Designing an antibody against a LuxR family transcriptional regulator

Target, a LuxR family transcriptional regulator from the Terrabacteria group, possibly one domain of it: MGAAGFEAVAAASPATPTAPEPSLRDTLEARCAEVSAARSLSPREAEVLVYLARGFTPAYIAKSLVLSISTVRTHVRNIYRKLNVNKREELLHLIDEE

Starting antibody Fv, numbered sequentially along each chain: VH: QVQLKESGPGLVAPSQSLSITCTVSGFSLKSYAVHWVRQPPGKGLEWLGIITSFGRTAYDSALMSRLSISKDNSKSQVFLKMNSLQSTDTAMYYCASDNGYLMLYIDYWGQGTLVTVSA VL: DVLMTQTPLSLPVSLGDQASISCRSSQILVEDDEDISLEWYLQKPGQSPKLLIYKVSERFSGVPDRFSGSGSGTDFTLKISGVEAEDLGVYYCFQFFNGSFTFGGGTQLEIK

The predicted pose of the binder on its target:
């Protein structure tokens, strides 16, 4: 399915994109939902937070949500402000807190 | 195995509405976005719209007043509706998956369903 | 919306030749050094399209290394070194930028 009529790659199926384990993904999404509710993020900010926590660049967040990059950057800025963080490491630390 | 399959009406009269169902298996609509793409006979691919894993929709700007995309995650179905059909809407209609988690590319395509708009 | 113009519309080749297919966007597809969302698909007769290249230059799994993508700004190129019969069909570029997805018009690769 991945090759357009070319010889199959020996030894393994064509790779599907690697997704994280479902349980890890559910935990991250649940944690982001808790943070979003606690800090009164808008629905769009809450969606952006999930991708931001997964490590997506602004361009791929924009693609994933079908938004302009400038709109995503506005949401990211608002997220940082509402969470009172100044860098990604602080954001990730806040999401990992119990 | 990942599969997508389109089911549509085949023949539709002008000015009527088109409804096509994309039934997916092997992945969750909570994790994957789905594109709709059409191809008029003998012509190129035309992107119509997308529904993301979170349910956000976007459409080709020229067609957006006539298009609606929706989904039912529990039934693994994505729906395309297009109003006010004309002969120029005759095309093969595809649904295709885009991994909403990674959003890198379209990785799986349905076989397509031909819709002919004819009086 | 971003327009994607592909040239040539038809590209006749002999087997073993190098082929070069161009896709030009109506605007720059990137802001601030972000990755470019630009893909190449091949549609063989009677088949659904298949992915070849994503992120301008990344080959999809199972795609032979005779396919290469390059480009930046508004100009993008797919090259095929040593065209084989299985490469014949219609090639499409596909982009995302600022909320918009667009296919190029297609380039038919065919035998002279």
């Amino acid at each position: 399915m991945g090759a357009a009529g070319f010889e199959a790659v020996a030894a393994a199926s064509p790779a599907t994109p690697t997704a994280p384990e479902p349980s890890l993904r559910d935990t991250l999404e649940a944690r982001c939902a808790e943070v979003s509710a606690a800090r009164s993020l808008s629905p769009r900010e809450a969606e952006v937070l999930v991708y931001l926590a997964r490590g997506f660049t602004p361009a791929y967040i924009a693609k994933s949500l079908v938004l302009s990059i400038s709109t995503v950057r506005t949401h990211v800025r608002n997220i940082y402000r509402k969470l009172n963080v100044n860098k990604r490491e602080e954001l990730l630390h806040l999401i990992d807190e119990e | 195995q990942v599969q997508l399959k389109e089911s549509g009406p085949g023949l539709v009269a002008p000015s009527q509405s088109l409804s096509i169902t994309c039934t997916v298996s092997g992945f969750s609509l909570k994790s994957y976005a789905v594109h709709w793409v059409r191809q008029p006979p003998g012509k190129g691919l035309e992107w119509l719209g997308i529904i993301t894993s979170f349910g956000r929709t976007a459409y080709d700007s020229a067609l957006m007043s006539r298009l609606s995309i929706s989904k039912d995650n529990s039934k693994s179905q994505v729906f395309l509706k297009m109003n006010s059909l004309q002969s120029t809407d005759t095309a093969m209609y595809y649904c295709a998956s885009d991994n909403g988690y990674l959003m890198l590319y379209i990785d799986y395509w349905g076989q397509g369903t031909l819709v002919t708009v004819s009086a | 919306d971003v327009l994607m113009t592909q040239t040539p519309l038809s590209l006749p080749v002999s087997l073993g030749d190098q082929a070069s297919i161009s896709c030009r966007s109506s605007q720059i597809l990137v802001e601030d050094d972000e990755d470019i969302s630009l893909e190449w698909y091949l549609q063989k007769p009677g088949q659904s399209p298949k992915l070849l290249i994503y992120k301008v230059s990344e080959r999809f799994s199972g795609v032979p290394d005779r396919f290469s993508g390059s480009g930046s700004g508004t100009d993008f190129t797919l090259k095929i070194s040593g065209v084989e019969a299985e490469d014949l069909g219609v090639y499409y570029c596909f982009q995302f930028f600022n909320g918009s997805f667009t296919f190029g018009g297609g380039t038919q690769l065919e035998i002279k």

All structures and binding effects described here are computed rather than measured.

1. Problem: What do heavy-chain Y105F and light-chain F96P, both in the third CDRs, do to the starting design? Solution: The variant is predicted to bind more weakly. In the starting design, light-chain F96 rests against target A62, K63 and V66, while heavy-chain Y105 only grazes target K63. Proline removes the aromatic ring and constrains the backbone, a plausible cost, but the variant cannot be placed reliably and neither substitution is isolated. The starting design remains the current lead.

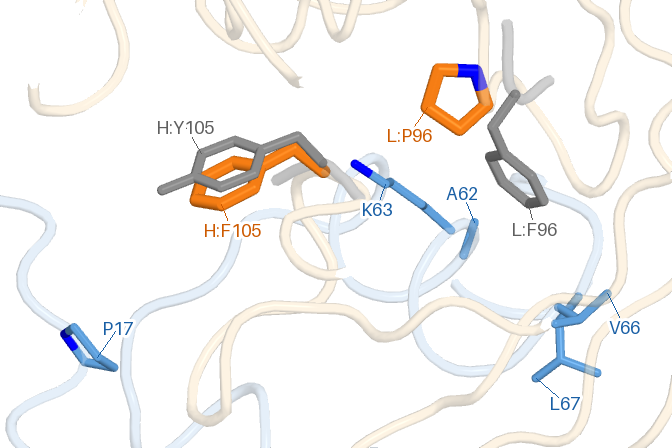
Light-chain F96P and heavy-chain Y105F near target A62, K63 and V66, with old side chains gray, new ones orange and target residues blue. The close-ups each come from a single predicted structure, whose polar contacts are dashed; the text follows the consensus of the predictions, so the two can differ.

2. Problem: How do light-chain D32Y and S37D in CDR-L1 affect binding? Solution: Predicted affinity increases. Position 32 trades a salt bridge with target R73 for tyrosine packing on I69 and R73. Position 37 turns a hydrogen bond with target K63 into a salt bridge. The pose shifts, costing light-chain E34 its contacts with target P58 and R73, and light-chain D35 its contact with target Y60. The new packing and charge pairing may together outweigh those losses. This variant becomes the current lead.

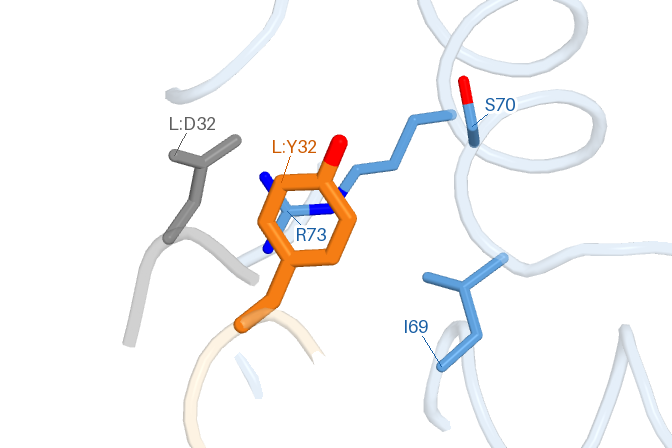
Light-chain D32Y beside target I69, S70 and R73.

3. Problem: What follows from heavy-chain A33N in CDR-H1 and N99K in CDR-H3? Solution: A weaker binder is expected. Neither original residue touches the target consistently, and the variant has no dependable pose, so contacts do not explain the decline. The current lead stays.

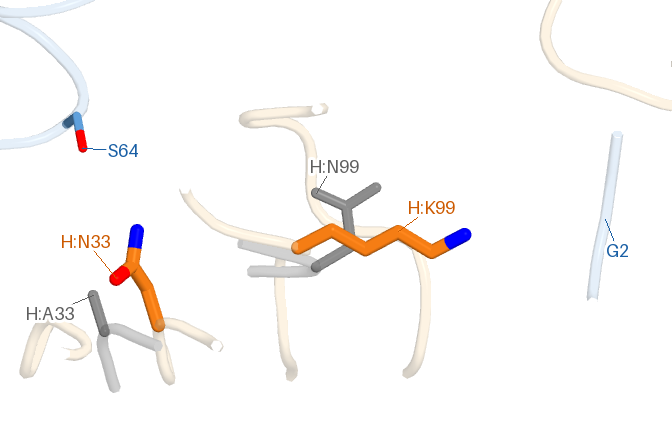
Heavy-chain N99K and A33N with target G2 and S64.

4. Problem: How does the antibody fare with heavy-chain Y32P in CDR-H1, plus Y101L and L104V in CDR-H3? Solution: Predicted affinity is about the same. The pose shifts, and position 32 still has no steady contact. Y101 packs on target P20 and forms a backbone hydrogen bond to Y60, whereas leucine only brushes target R25, R54 and F56. V104 keeps the leucine's packing on target Y60, K63 and S64 and its backbone hydrogen bond to K63, suggesting that a smaller aliphatic group fits. The current lead is kept.

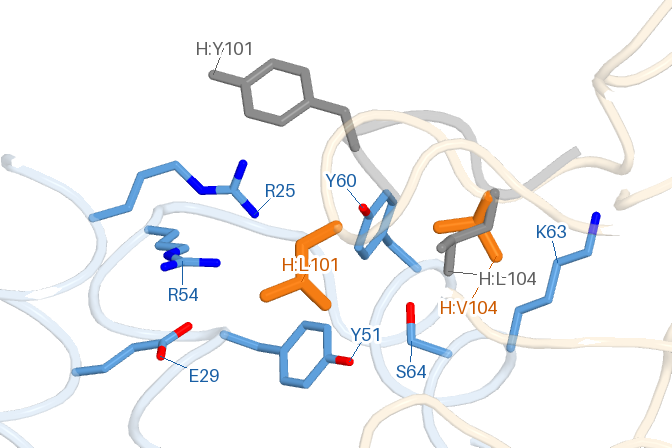
Heavy-chain Y101L and L104V near target R25, R54, Y60, K63 and S64, with the old binder laid onto the new pose.

5. Problem: What happens with heavy-chain F54W in CDR-H2 and light-chain F101P in CDR-L3? Solution: The variant is predicted to bind much more weakly, and its position on the target is uncertain. In the current lead, heavy-chain F54 lies against target E47, Y51 and L65, and light-chain F101 against target K63 and V66. Tryptophan may crowd the first site, or proline may leave the second uncovered. Both substitutions are dropped.

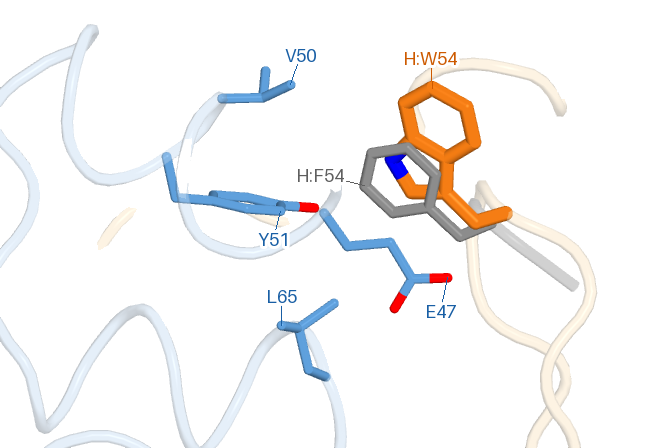
Heavy-chain F54W by target E47, V50, Y51 and L65, with the variant laid onto the earlier pose.

6. Problem: What is the effect of light-chain G99S and F101L, both in CDR-L3? Solution: Predicted affinity decreases sharply, and no reliable pose emerges. G99 only skims target V66, L67 and S68, while F101 covers target K63 and V66. Leucine is still hydrophobic but lacks a flat ring, which may matter against valine and the carbon stem of lysine. Serine could also contribute. The current lead is unchanged.

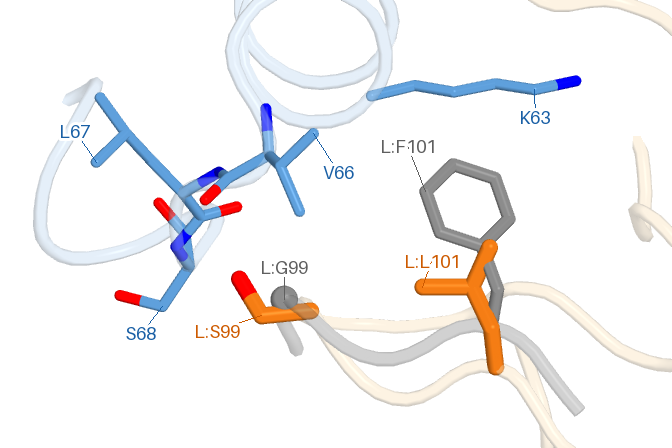
Light-chain G99S and F101L near target K63, V66, L67 and S68.

7. Problem: How do light-chain F96D and G99Y in CDR-L3 change binding? Solution: This is expected to be a far weaker binder, with no trustworthy pose. Aspartate might seem suited to target K63, but the F96 it replaces also covers nonpolar target A62 and V66, where burying a charge would be costly. Tyrosine adds considerable bulk where glycine hardly reaches the target, so blame cannot be assigned. Neither substitution is kept.

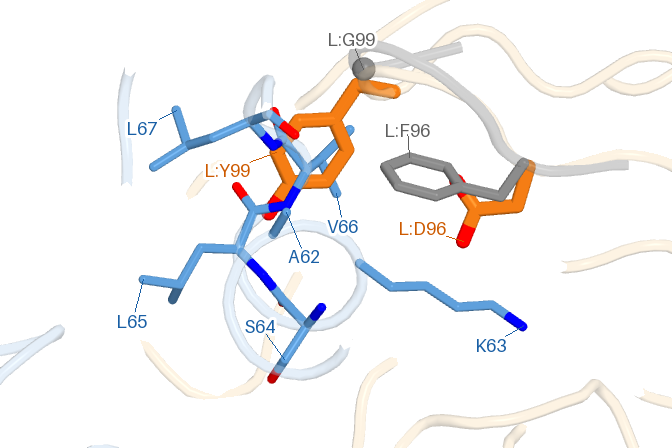
Light-chain G99Y and F96D along target A62 to L67, with the variant laid onto the earlier pose.

8. Problem: What comes of heavy-chain L104Y and light-chain F96W, one in each third CDR? Solution: Predicted affinity falls steeply. In the current lead, heavy-chain L104 packs on target Y60, K63 and S64, and light-chain F96 meets that same K63 along with A62 and V66. Larger rings could overfill this shared region, though the variant's pose is too uncertain to confirm it. The current lead stands.

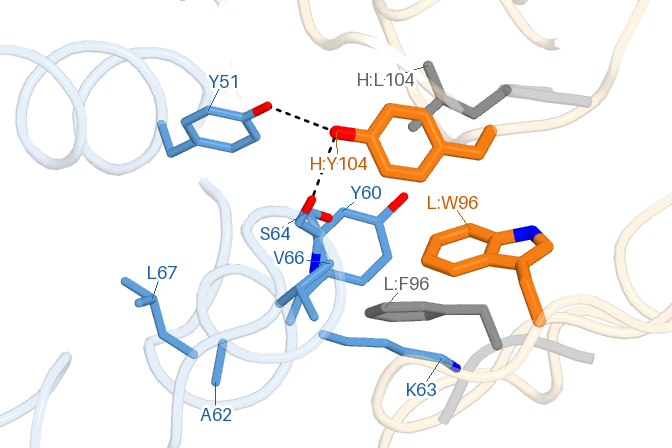
Light-chain F96W and heavy-chain L104Y around target Y60, A62, K63, S64 and V66.

9. Problem: Where do heavy-chain Y32S in CDR-H1 and light-chain F96R in CDR-L3 leave the design? Solution: It is predicted to bind far more weakly and cannot be placed with confidence. Heavy-chain Y32 has no steady contact and accepts proline in variant 4, so suspicion falls on light-chain F96R. Arginine would replace a nonpolar ring with a positive charge beside target K63. The current lead is retained.

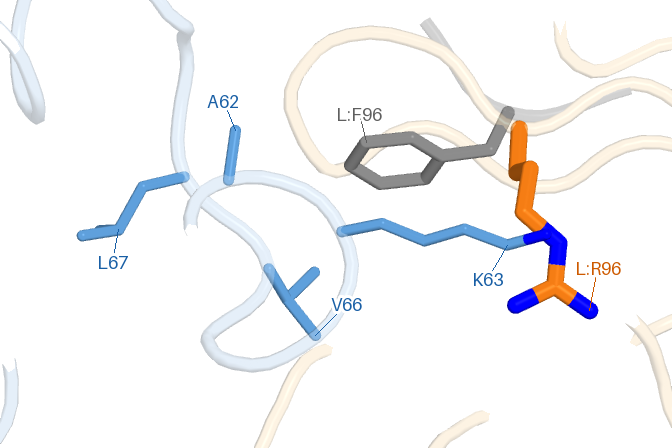
Light-chain F96R near target A62, K63, V66 and L67, with the variant laid onto the earlier pose.

10. Problem: What do heavy-chain G100R in CDR-H3 and light-chain N98W in CDR-L3 bring? Solution: A much weaker binder is expected, with its pose unresolved. In the current lead, heavy-chain G100 is in slight contact with target Y60, and light-chain N98 with target L67 and S68. Such light contact need not mean spare room, and either large side chain might clash or distort its loop. Both are set aside.

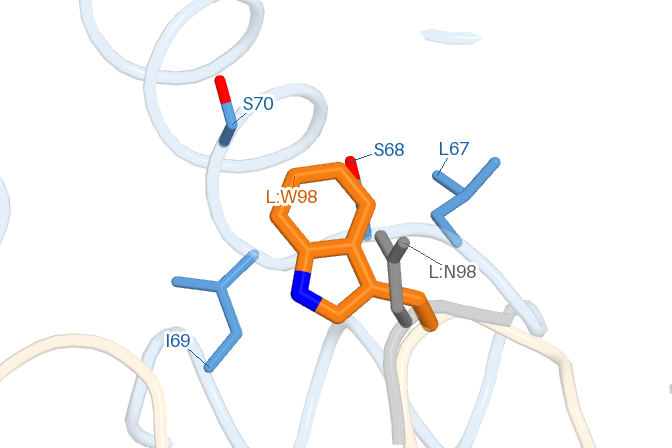
Light-chain N98W beside target L67, S68, I69 and S70, with the variant laid onto the earlier pose.

11. Problem: How does heavy-chain Y32R in CDR-H1 perform with light-chain F101L in CDR-L3? Solution: Predicted affinity drops greatly, and the pose is unreliable. Heavy-chain Y32 has no consistent contact to lose, but light-chain F101 packs on target K63 and V66. Variant 6 shares both F101L and the outcome, which points toward the missing ring without proving it. The current lead stays.

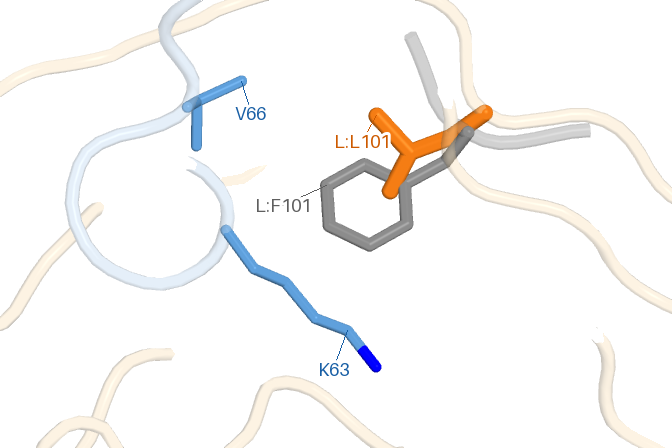
Light-chain F101L by target K63 and V66, with the variant laid onto the earlier pose.

12. Problem: What results from heavy-chain Y105L and light-chain F96W in the third CDRs? Solution: The variant is predicted to bind much more weakly, without a dependable pose. Heavy-chain Y105 merely grazes target K63, whereas light-chain F96 sits against target A62, K63 and V66. Together with variant 8, this suggests that aromatic character is not enough at position 96 and that size matters too. Neither substitution is carried forward.

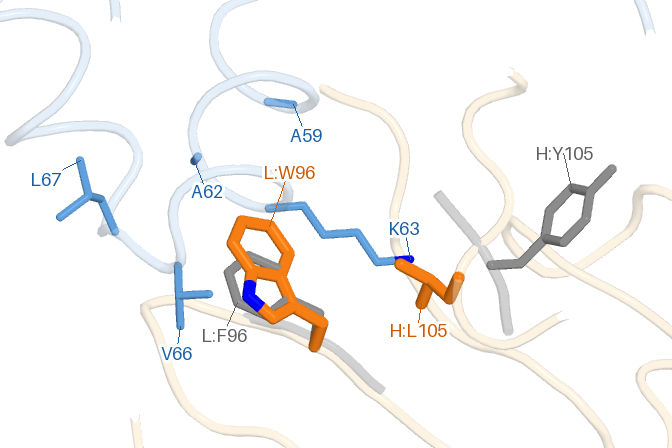
Light-chain F96W and heavy-chain Y105L near target A62, K63 and V66, with the variant laid onto the earlier pose.

13. Problem: What happens with heavy-chain K30T and A33N in CDR-H1, plus L102E in CDR-H3? Solution: The variant is predicted to bind more tightly. N33 hydrogen-bonds to the backbone of target S64, where alanine has no steady contact. Position 30 still just brushes target R25, and position 102 exchanges packing on target F56 for a faint touch on Y60. The pose shifts, and light-chain E86 gains contact with target G5. The new hydrogen bond may help, but A33N also appears in variant 3, so its value may depend on the accompanying substitutions. This variant becomes the current lead.

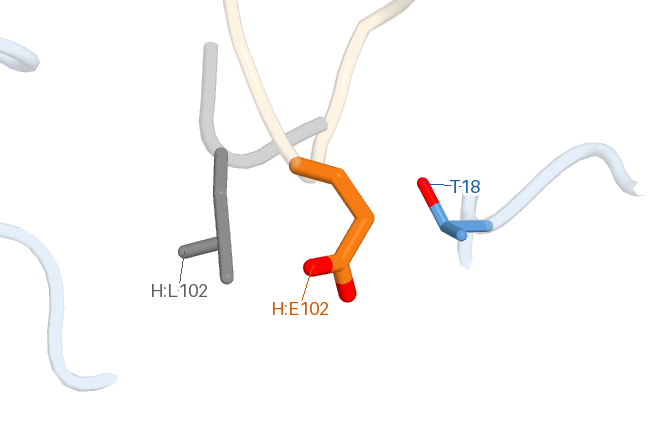
Heavy-chain L102E near target T18, with the old binder laid onto the new pose.

14. Problem: How do heavy-chain E102Q in CDR-H3 and light-chain G99E in CDR-L3 affect the design? Solution: Predicted affinity is essentially unchanged. Heavy-chain Q102 reaches target T16 and P17, hydrogen-bonding to the P17 backbone, and light-chain E99 packs on target V66 and L67. As the pose shifts, heavy-chain R56 gains a hydrogen bond to the target L65 backbone but loses its packing on R44 and salt bridge with E47. Heavy-chain A58 also leaves target V66. Gains and losses appear to cancel, and the current lead is kept.

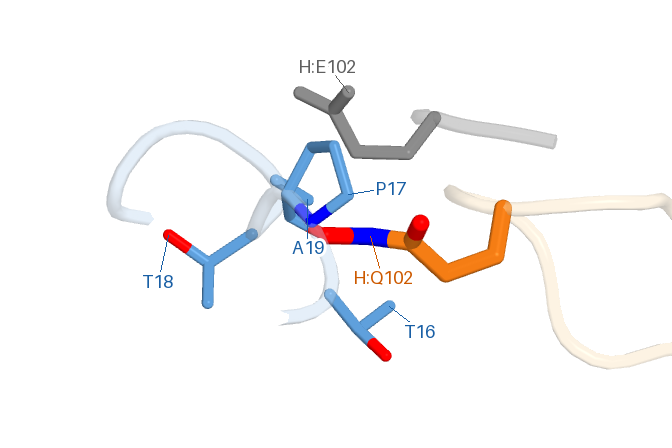
Heavy-chain E102Q beside target T16, P17, T18 and A19.

15. Problem: What is the effect of light-chain Y32D and D37S, which restore the starting CDR-L1? Solution: Predicted affinity decreases. Position 32 regains its salt bridge with target R73 but gives up packing on I69, S70 and R73, while position 37 returns from a salt bridge with target K63 to a hydrogen bond. In the shifted pose, light-chain D35 regains contact with target Y60 and heavy-chain G100 loses a backbone hydrogen bond to it. This supports Y32 and D37 as a pair, and both stay in the current lead.

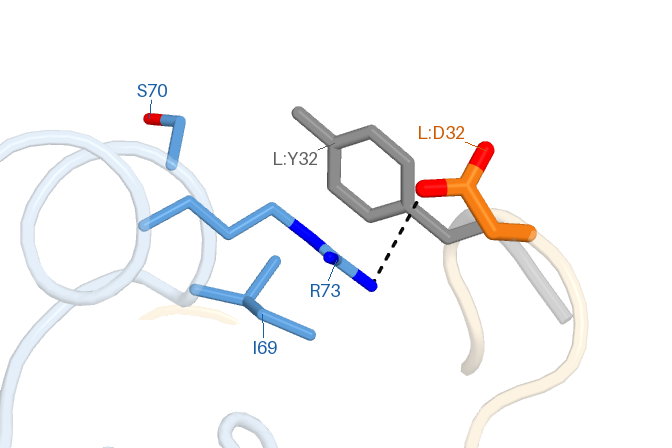
Light-chain Y32D beside target I69, S70 and R73.

16. Problem: What follows from heavy-chain D107K in CDR-H3, light-chain E31A in CDR-L1 and light-chain F101I in CDR-L3? Solution: The variant is expected to be a far weaker binder, and its pose is uncertain. Heavy-chain D107 has no steady contact, and light-chain E31 only skims target I69 and S70. Light-chain F101 is again the clearest loss, since branched isoleucine may not cover target K63 and V66 as the ring does, though the charge changes could also matter. The current lead stands.

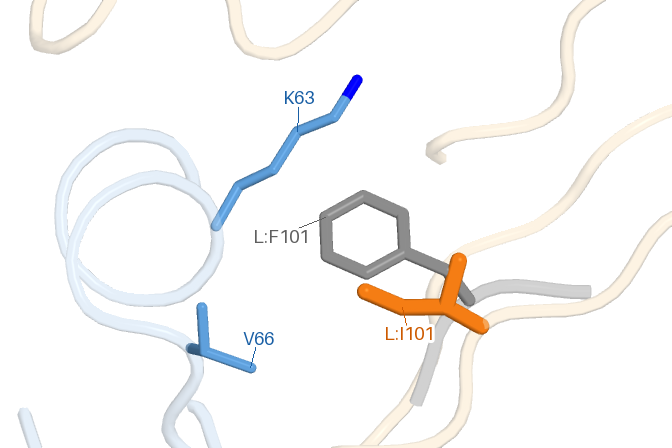
Light-chain F101I by target K63 and V66, with the variant laid onto the earlier pose.

17. Problem: How does the antibody respond to heavy-chain Y32V in CDR-H1 and light-chain F101Q in CDR-L3? Solution: Predicted affinity decreases greatly, with no reliable pose. In the current lead, heavy-chain Y32 rests on target A19, so both substitutions remove a contacting ring. Polar glutamine is probably a poor replacement against target V66 and the stem of K63, in keeping with the other light-chain F101 variants. Both substitutions are dropped.

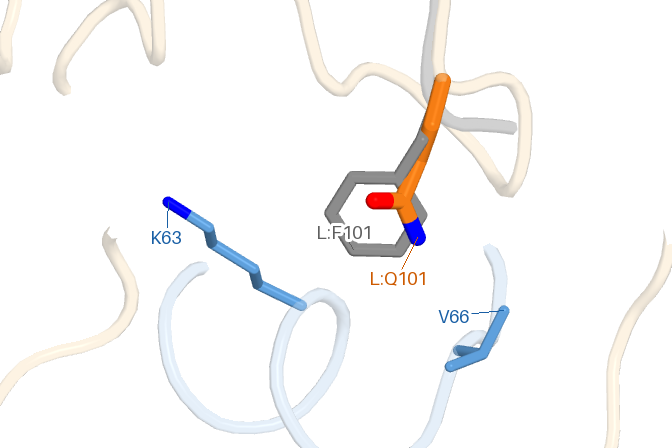
Light-chain F101Q next to target K63 and V66.

18. Problem: What do heavy-chain D98P and Y101E in CDR-H3 do? Solution: A stronger binder is expected. Position 98 has no steady contact before or after. E101 keeps the backbone hydrogen bond to target Y60 but gives up the tyrosine's packing on P20. The pose shifts, heavy-chain G100 and L104 lose backbone hydrogen bonds to target Y60 and K63 respectively, and light-chain E86 leaves target G5. Contacts do not explain the gain, although proline might steady the loop. This variant becomes the current lead.

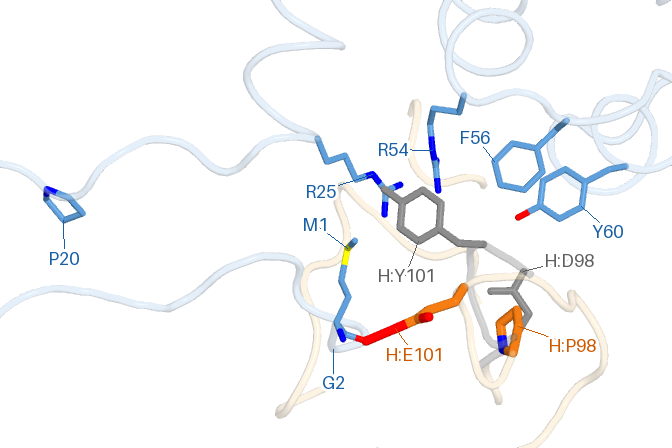
Heavy-chain Y101E and D98P with target P20, R25, R54, F56 and Y60.

Variant 18 is the best design overall, with a confidently modelled interface and a predicted affinity far above that of the start. It carries heavy-chain K30T, A33N, D98P, Y101E and L102E, and light-chain D32Y and S37D.

Final sequence: VH: QVQLKESGPGLVAPSQSLSITCTVSGFSLTSYNVHWVRQPPGKGLEWLGIITSFGRTAYDSALMSRLSISKDNSKSQVFLKMNSLQSTDTAMYYCASPNGEEMLYIDYWGQGTLVTVSA VL: DVLMTQTPLSLPVSLGDQASISCRSSQILVEYDEDIDLEWYLQKPGQSPKLLIYKVSERFSGVPDRFSGSGSGTDFTLKISGVEAEDLGVYYCFQFFNGSFTFGGGTQLEIK

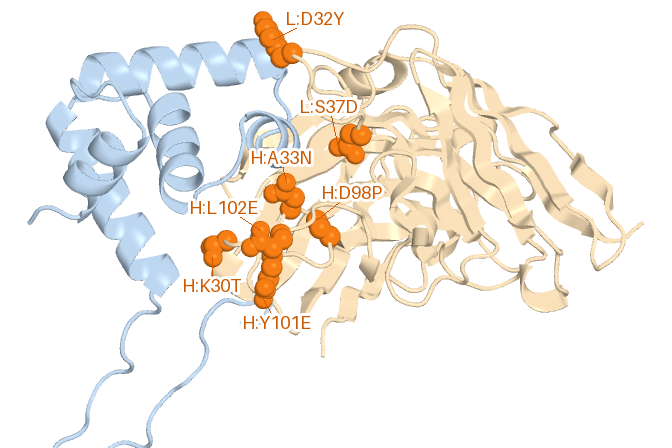
The final complex, with the target pale blue, the binder pale orange and side chains that differ from the start as orange spheres.

The predictions favor a binder that surrounds target K63 and covers the neighboring loop residue V66. Light-chain F96 and F101 supply phenyl rings against both, light-chain D37 and E39 pair with the lysine's charge, and heavy-chain I50 and A58 add nonpolar contact with V66. Heavy-chain position 104 suits leucine or valine against target Y60, K63 and S64.

Around this center, the predictions favor tyrosine at light-chain 32 over target I69, S70 and R73, together with D37. The heavy chain contributes F54 against target E47, V50, Y51 and L65, R56 in a salt bridge with target E47, and N33 hydrogen-bonded to the target S64 backbone. Heavy-chain 101 needs no ring, as its hydrogen bond to target Y60 comes from the backbone.

Above all, the predictions favor leaving light-chain F96 and F101 alone. Every variant that replaces either is predicted to bind more weakly, although each also carries another substitution. Added bulk at heavy-chain 54, 100 and 104 or light-chain 98 also calls for caution, and a new contact is worth little if the resulting shift breaks others.